Designing a Minibinder for Ribosomal Protein uL18

The surface this binder covers on bacterial uL18, a protein of the large ribosomal subunit, is a patch of strands bordered by loops and a helix, with aromatic, polar and positively charged side chains. The 89-residue minibinder lays its second and third helices across it.

Target sequence: MNTKNLLNKKRISRKKRTRAKISGSSERPRLSIFRSTRFLYAQLIDDTRHKTLASATTRSLNVEEKKKKKTEQAKILGVVIAKKAVELGIKKIIIDRGSYRYHGRVKALTEGVRSEGLSI

Starting binder sequence: KKRIIRMLEINLKKIRRAIRLLRKKKLSPPEKERLEFLEDMERELEEAIRNLKKSKEPMSKKEERKSLRMIRDSDYIAKSSIKLALASQ

A model of the two together, with the target as the first chain:
Amino acid sequence: MNTKNLLNKKRISRKKRTRAKISGSSERPRLSIFRSTRFLYAQLIDDTRHKTLASATTRSLNVEEKKKKKTEQAKILGVVIAKKAVELGIKKIIIDRGSYRYHGRVKALTEGVRSEGLSI
Amino acid sequence: KKRIIRMLEINLKKIRRAIRLLRKKKLSPPEKERLEFLEDMERELEEAIRNLKKSKEPMSKKEERKSLRMIRDSDYIAKSSIKLALASQ
């Protein structure tokens, strides 16, 4: 109980701080990232309209891409979602890591986004 | 161990609620991808719970860290998805 309560406090504080400062728009949407053991899911959100403008997931990668390391798959995902952003005319995004650390798959995804010329 | 299983079960219920709410509405393609991701997360939580209940041994530190990450991540994913489903009606 005590250890769990402390962990919840730390997580809630980080999450609240991030969400309070990040709100996406159609011109600068929020890139939200969901992570599971197997997959990543990335989405571009316009918070002013409660709309998801685009999404991509490593679940949908082809067979050869799925054979790669998970960090390489994450980088590919960053490229995919960034290309969808460009197709929508989006030049700048806000990355919302939520409570995730900038490491591993999250870092690789961000690198993929930047490689496509989007301003973060 | 029992507390970690309980926390995973709570979040499984939240994930299932998010899935039910999304299934009630007409989904855009990004929302369909979110639903598929939630269904995968549901299966991961179910497997994690099943494996922890099957073992009689105390949890290793590695298992505990993995479980706590899963609890944190699933809570975030479930809350975001419930909020989306309710806002879009």
């Amino acid at each position: 109980m005590n250890t769990k309560n402390l962990l919840n406090k730390k997580r809630i504080s980080r999450k609240k701080r991030t969400r309070a400062k990040i709100s996406g728009s159609s011109e600068r949407p929020r890139l939200s990232i969901f992570r599971s053991t197997r997959f990543l899911y990335a989405q571009l959100i316009d918070d002013t309209r409660h709309k998801t403008l685009a999404s991509a997931t490593t679940r949908s990668l082809n067979v050869e891409e799925k054979k790669k390391k998970k960090t390489e798959q994450a980088k590919i995902l960053g490229v995919v979602i960034a290309k969808k952003a460009v197709e929508l005319g989006i030049k700048k995004i806000i990355i919302d890591r939520g409570s995730y650390r900038y490491h591993g798959r999250v870092k690789a995804l961000t690198e993929g986004v930047r490689s496509e010329g989007l301003s973060i | 161990k029992k507390r970690i299983i309980r926390m995973l079960e709570i979040n499984l219920k939240k994930i299932r609620r998010a899935i039910r709410l999304l299934r009630k509405k007409k989904l855009s393609p990004p929302e369909k991808e979110r639903l598929e991701f939630l269904e995968d997360m549901e299966r991961e939580l179910e497997e994690a719970i099943r494996n922890l209940k099957k073992s009689k041994e105390p949890m290793s530190k590695k298992e505990e860290r993995k479980s706590l990450r899963m609890i944190r991540d699933s809570d975030y994913i479930a809350k975001s998805s419930i909020k989306l489903a309710l806002a879009s009606q």

All structures and binding effects here are computed estimates, untested by experiment. Each variant changes the working design, the best binder so far, and its changes carry forward only if predicted binding improves.

Problem: Is predicted binding tighter or looser after E36D and F37I?

Solution: Much looser. On helix 2, the binder's Phe37 spans target Phe34, Arg35, Ser36, Phe39 and Tyr41, whereas isoleucine reaches only Tyr41. The shorter Asp36 loses the salt bridge to target Arg59, and the binder shifts. Either change could be responsible.

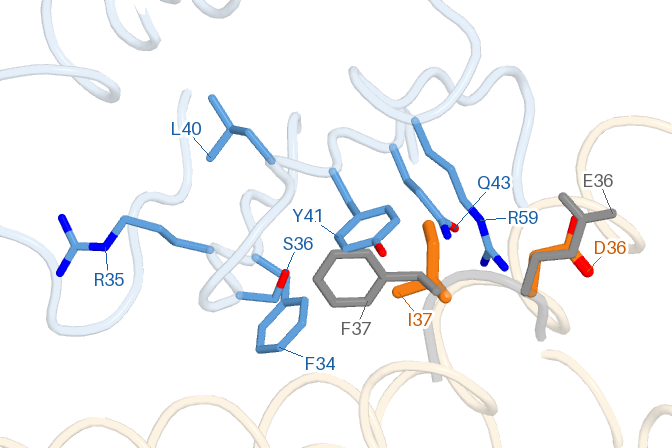
F37I and E36D, with old side chains gray, new ones orange, and target residues including Phe34, Tyr41 and Arg59 blue. Only one of the repeated predictions is pictured each time, with dashes for its possible hydrogen bonds; the discussion ignores those that don't recur across predictions.

Problem: Up, down, or flat: how does Y76F affect modeled binding?

Solution: Down. Removing this helix 3 hydroxyl removes a hydrogen bond to target Ser32. The ring still meets target Phe34 and now touches Tyr100, which apparently does not compensate.

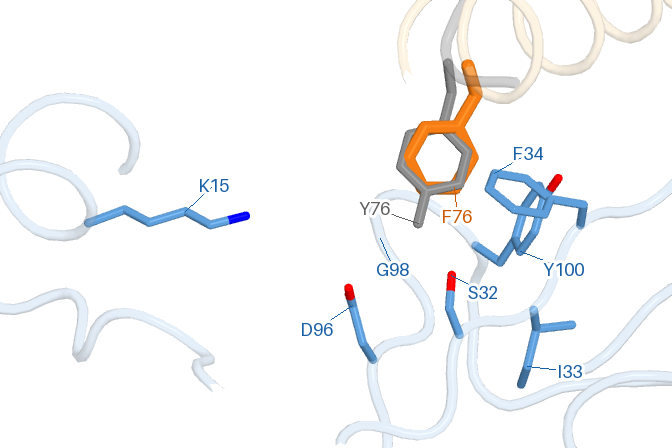
Y76F near target Ser32, Phe34 and Tyr100.

Problem: True or false: R34Y with E44D would boost predicted affinity.

Solution: False; it goes down. On helix 2, Tyr34 keeps arginine's packing against target Phe34 and Tyr41 but loses its hydrogen bond to Gln43. The binder's Asp44 preserves the bonds to target Thr37, so suspicion leans toward position 34, though neither change is tested alone.

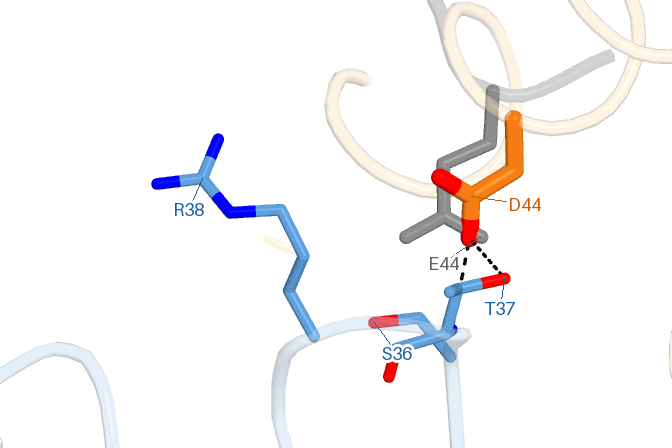
E44D beside target Ser36, Thr37 and Arg38.

Problem: Should we expect tighter or looser binding after R3W?

Solution: Neither, really. Position 3 lies on helix 1, where neither arginine nor tryptophan makes lasting contact with the target.

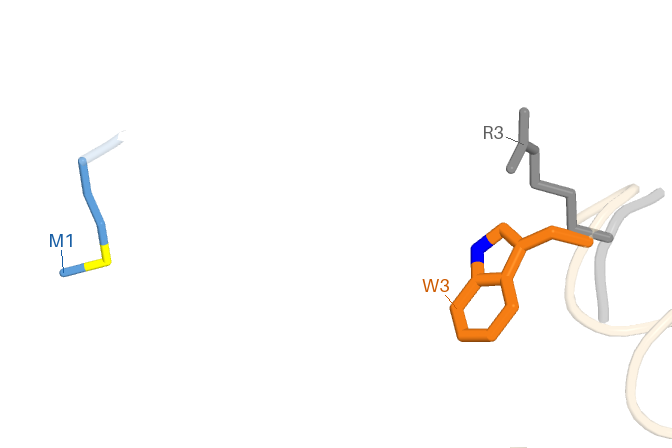
R3W with target Met1.

Problem: Does R34G send predicted binding up or down, or leave it flat?

Solution: Up. Glycine gives up arginine's contacts with target Phe34 and Gln43 and only grazes Tyr41. Meanwhile, the binder's Pro30 gains packing and a backbone hydrogen bond with target Ser55, and its Glu33 reaches target Ala56. Removing the side chain may let helix 2 settle against the strands. G34 replaces arginine in the working design.

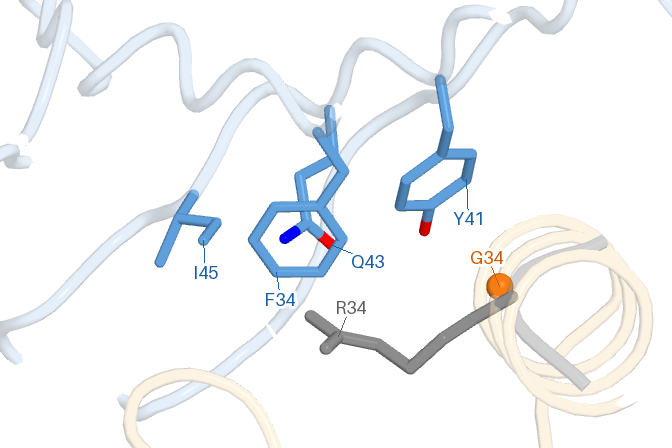
R34G near target Phe34, Tyr41, Gln43 and Ile45.

Problem: True or false: E31S with D75E would raise computed affinity.

Solution: False; it stays about level. Position 31 on helix 2 only brushes target Thr52 with either side chain, and position 75 on helix 3 has no consistent partner. Some neighboring packing disappears without evident cost.

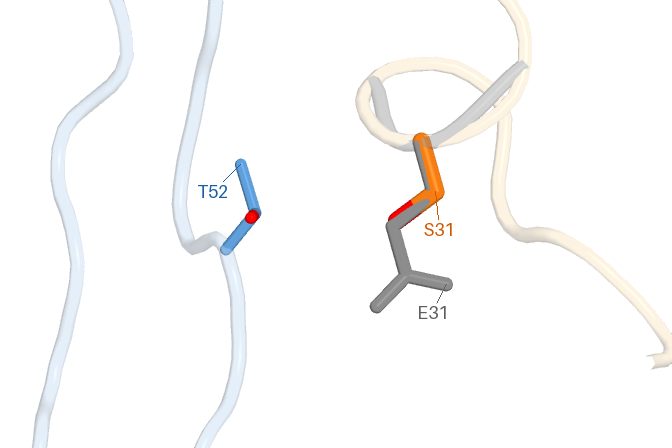
E31S beside target Thr52.

Problem: Is modeled binding tighter or looser after F37N and E64K?

Solution: Much looser. Small, polar Asn37 retains only target Tyr41 from the ring's broad footprint. Position 64 on helix 3 merely loses a glancing contact with target Thr3, so the missing ring is the likelier cause.

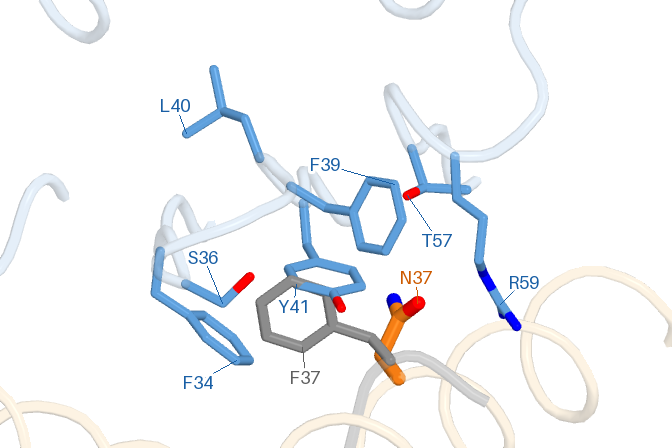
F37N among target Phe34, Ser36, Phe39 and Tyr41.

Problem: Up, down, or flat: what do E33L and S81F do to predicted binding?

Solution: Up. On helix 3, Ser81 scarcely reaches target Phe34, while Phe81 rests against both Phe34 and Tyr41. The binder's Leu33 trades glutamate's wider contacts and hydrogen bond to target Ser55 for packing on that serine. Covering the aromatic rings plausibly helps, but the credit cannot be divided. Both changes carry forward.

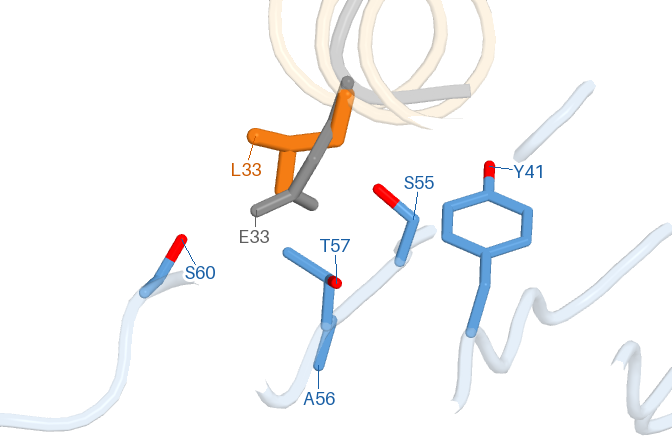
E33L near target Tyr41, Ser55, Ala56 and Thr57.

Problem: True or false: F37I with D73N would improve modeled affinity.

Solution: False; it falls. Ile37 holds target Phe34 and Tyr41 but lets go of Arg35, Ser36 and Phe39. On helix 3, neutral Asn73 replaces a salt bridge to target Arg35 with hydrogen bonds to that residue's backbone and to target Tyr100. The binder shifts, and its Asp40 loses the salt bridge to target Arg59.

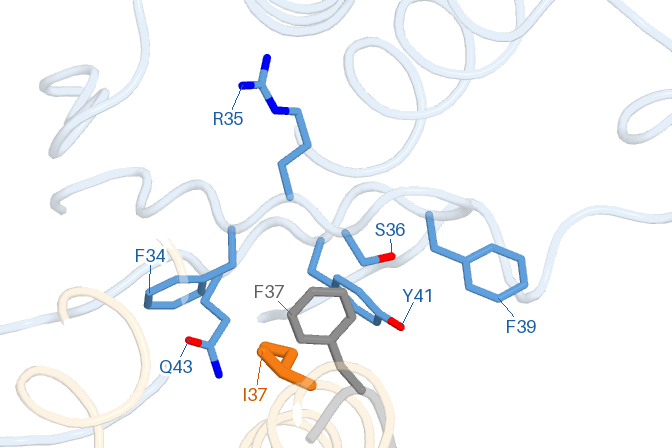
F37I among target Phe34, Arg35, Ser36, Phe39 and Tyr41.

Problem: Do L33V and F81Y make predicted binding tighter or looser?

Solution: Looser. Val33 touches target Tyr41 and Thr57 instead of Ser55. The binder's Tyr81 keeps its aromatic packing and adds a hydrogen bond to target Tyr41. These contacts do not explain the decline.

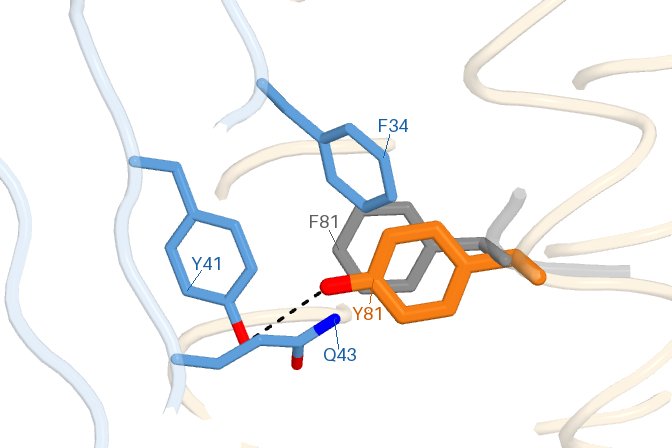
F81Y beside target Phe34, Tyr41 and Gln43.

Problem: Up, down, or flat: how does the variant with E44H and A87Y affect computed binding?

Solution: Down. Glu44 hydrogen-bonds to target Ser36 and Thr37 and to the backbone of Thr37 and Arg38. Histidine stays against this loop without those bonds, suggesting that a carboxylate suits it better. Position 87 on helix 3 contacts target His50 either way.

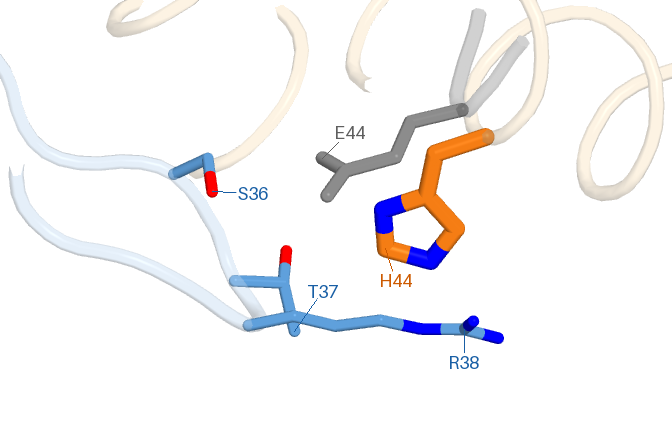
E44H beside target Ser36, Thr37 and Arg38.

Problem: True or false: Y76L with L84F would strengthen predicted binding.

Solution: False; it weakens. In the working design, Tyr76 covers target Phe34, Gly98 and Tyr100, but leucine reaches only Phe34. Farther along helix 3, Phe84 loses leucine's contact with target Ile45 and only skims His50 and Thr52. Both losses of packing may matter.

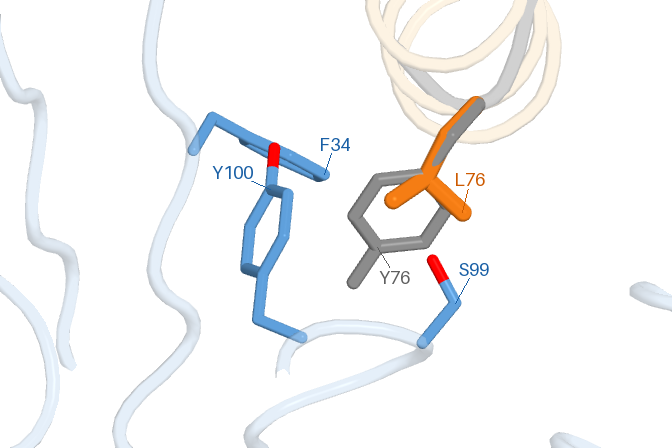
Y76L near target Phe34, Ser99 and Tyr100, with the old binder overlaid on the new pose.

Problem: Is binding expected to be tighter or looser after P30F and E36D?

Solution: Looser. Phe30 keeps the backbone hydrogen bond to target Ser55 and the contact with Ala54, while exchanging Thr52 for Leu53. The binder's Asp36 again falls short of a salt bridge with target Arg59. Lost reach or the loss of proline's rigidity could contribute.

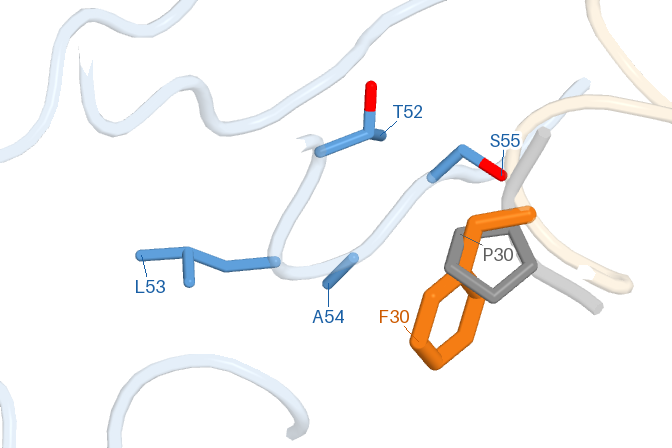
P30F along target Thr52, Leu53, Ala54 and Ser55.

Problem: Up, down, or flat: where does modeled binding go with E31L and L33N?

Solution: Down. Leu31, like glutamate, hardly meets target Thr52. The binder's Asn33 replaces leucine's packing on target Ser55 with hydrogen bonds, which may not repay the cost of taking an amide out of water.

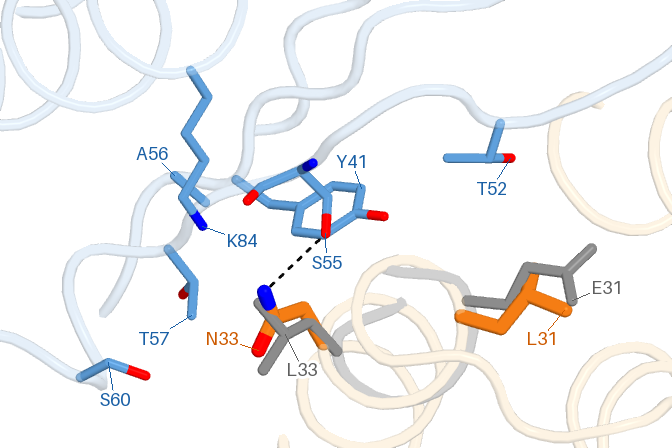
L33N and E31L near target Tyr41, Thr52 and Ser55.

Problem: True or false: D40E with S80W would boost predicted affinity.

Solution: False; it drops. On helix 2, the longer Glu40 stays on target Phe39 but moves its salt bridge from Arg59 to Arg38. On helix 3, Trp80 extends beyond target Phe34 to Gln43 and Ile45, while the binder's Leu84 loses target Ile45 and its Tyr76 loses target Gly98. The large ring may crowd its neighbors.

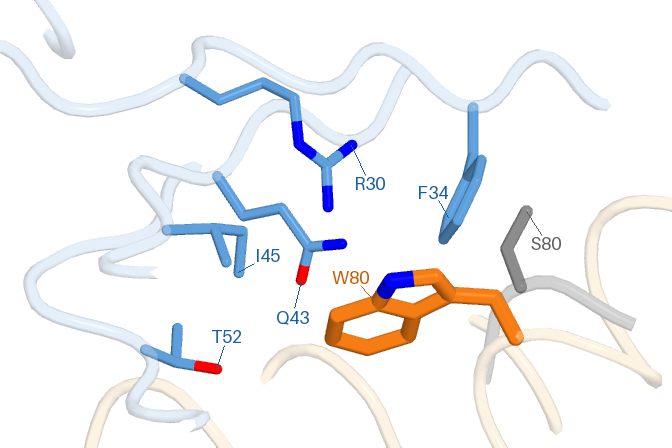
S80W near target Phe34, Gln43 and Ile45.

Problem: Is computed binding tighter or looser after G34P and F81M?

Solution: Much looser. The working design's Gly34 makes a backbone hydrogen bond to target Tyr41. Proline replaces it with packing and may strain the helix. The binder's Met81 keeps target Phe34 but loses Tyr41, so both changes disturb the same tyrosine.

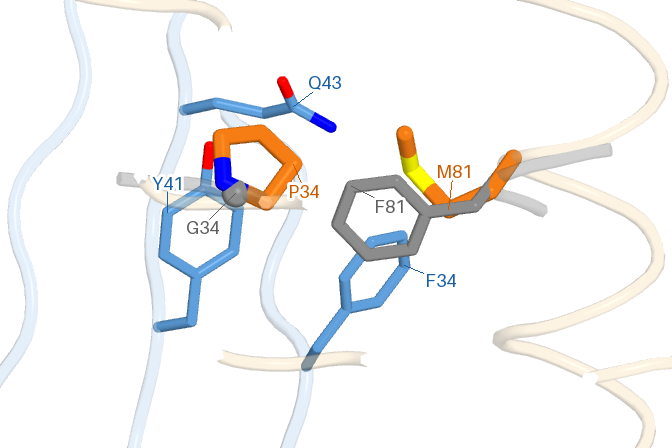
F81M and G34P around target Phe34, Tyr41 and Gln43.

Problem: Up, down, or flat: how do E36Q and I77T affect predicted binding?

Solution: Up. Gln36, as long as glutamate but neutral, lies against target Arg59 without a salt bridge. On helix 3, the smaller Thr77 still touches target Phe34. The binder's Leu33 and Asp73 gain packing on target Thr57 and Arg35, respectively, suggesting a snugger fit that could come from either change. Both enter the working design.

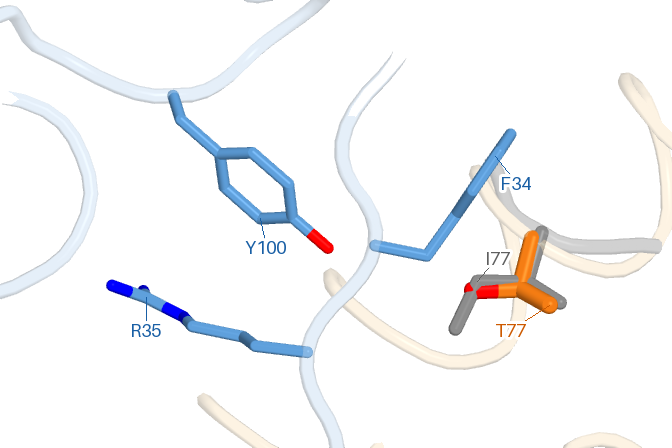
I77T near target Phe34, Arg35 and Tyr100.

Problem: True or false: F37L with E44I would raise modeled affinity.

Solution: False; it falls steeply. Leu37 keeps only target Phe34 and Tyr41, and nonpolar Ile44 cannot make glutamate's hydrogen bonds to target Ser36, Thr37 and Arg38. Both changes withdraw contacts from the same loop, which may explain the size of the fall.

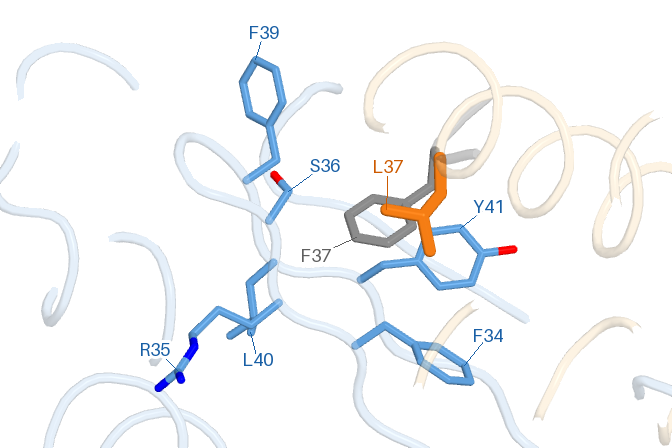
F37L among target Phe34, Arg35, Ser36, Phe39 and Tyr41.

The best design overall carries E33L, R34G, E36Q, I77T and S81F. It is predicted to bind far better than the starting binder, with a confidently modeled interface.

Final binder sequence: KKRIIRMLEINLKKIRRAIRLLRKKKLSPPEKLGLQFLEDMERELEEAIRNLKKSKEPMSKKEERKSLRMIRDSDYTAKSFIKLALASQ

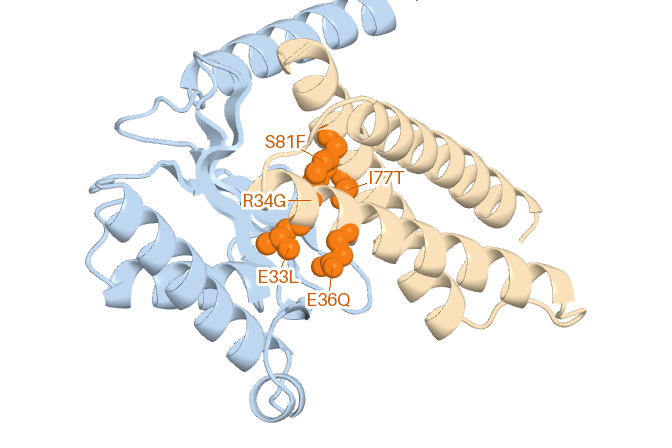
The final complex, with the target pale blue, the binder pale orange and side chains that differ from the start as orange spheres.

The predictions favor a binder that covers target Phe34 and Tyr41 while holding the loop between them. On binder helix 2, that means phenylalanine at 37, glutamate at 44 for the loop's hydrogen bonds, and glycine at 34, the only gain traced to a single change. On helix 3, tyrosine is preferred at 76. Paired changes give less certain support to the binder's nonpolar Pro30, Leu33, Phe81 and Leu84, its neutral Gln36 and small Thr77, and its Asp40 and Asp73, which pair with target Arg59 and Arg35.

The predictions disfavor variants with nonaromatic residues at binder position 37, proline or tyrosine at 34, a short aspartate at 36, or bulky rings at 80 and 84. An added hydrogen bond or a larger side chain is no assurance of better modeled binding.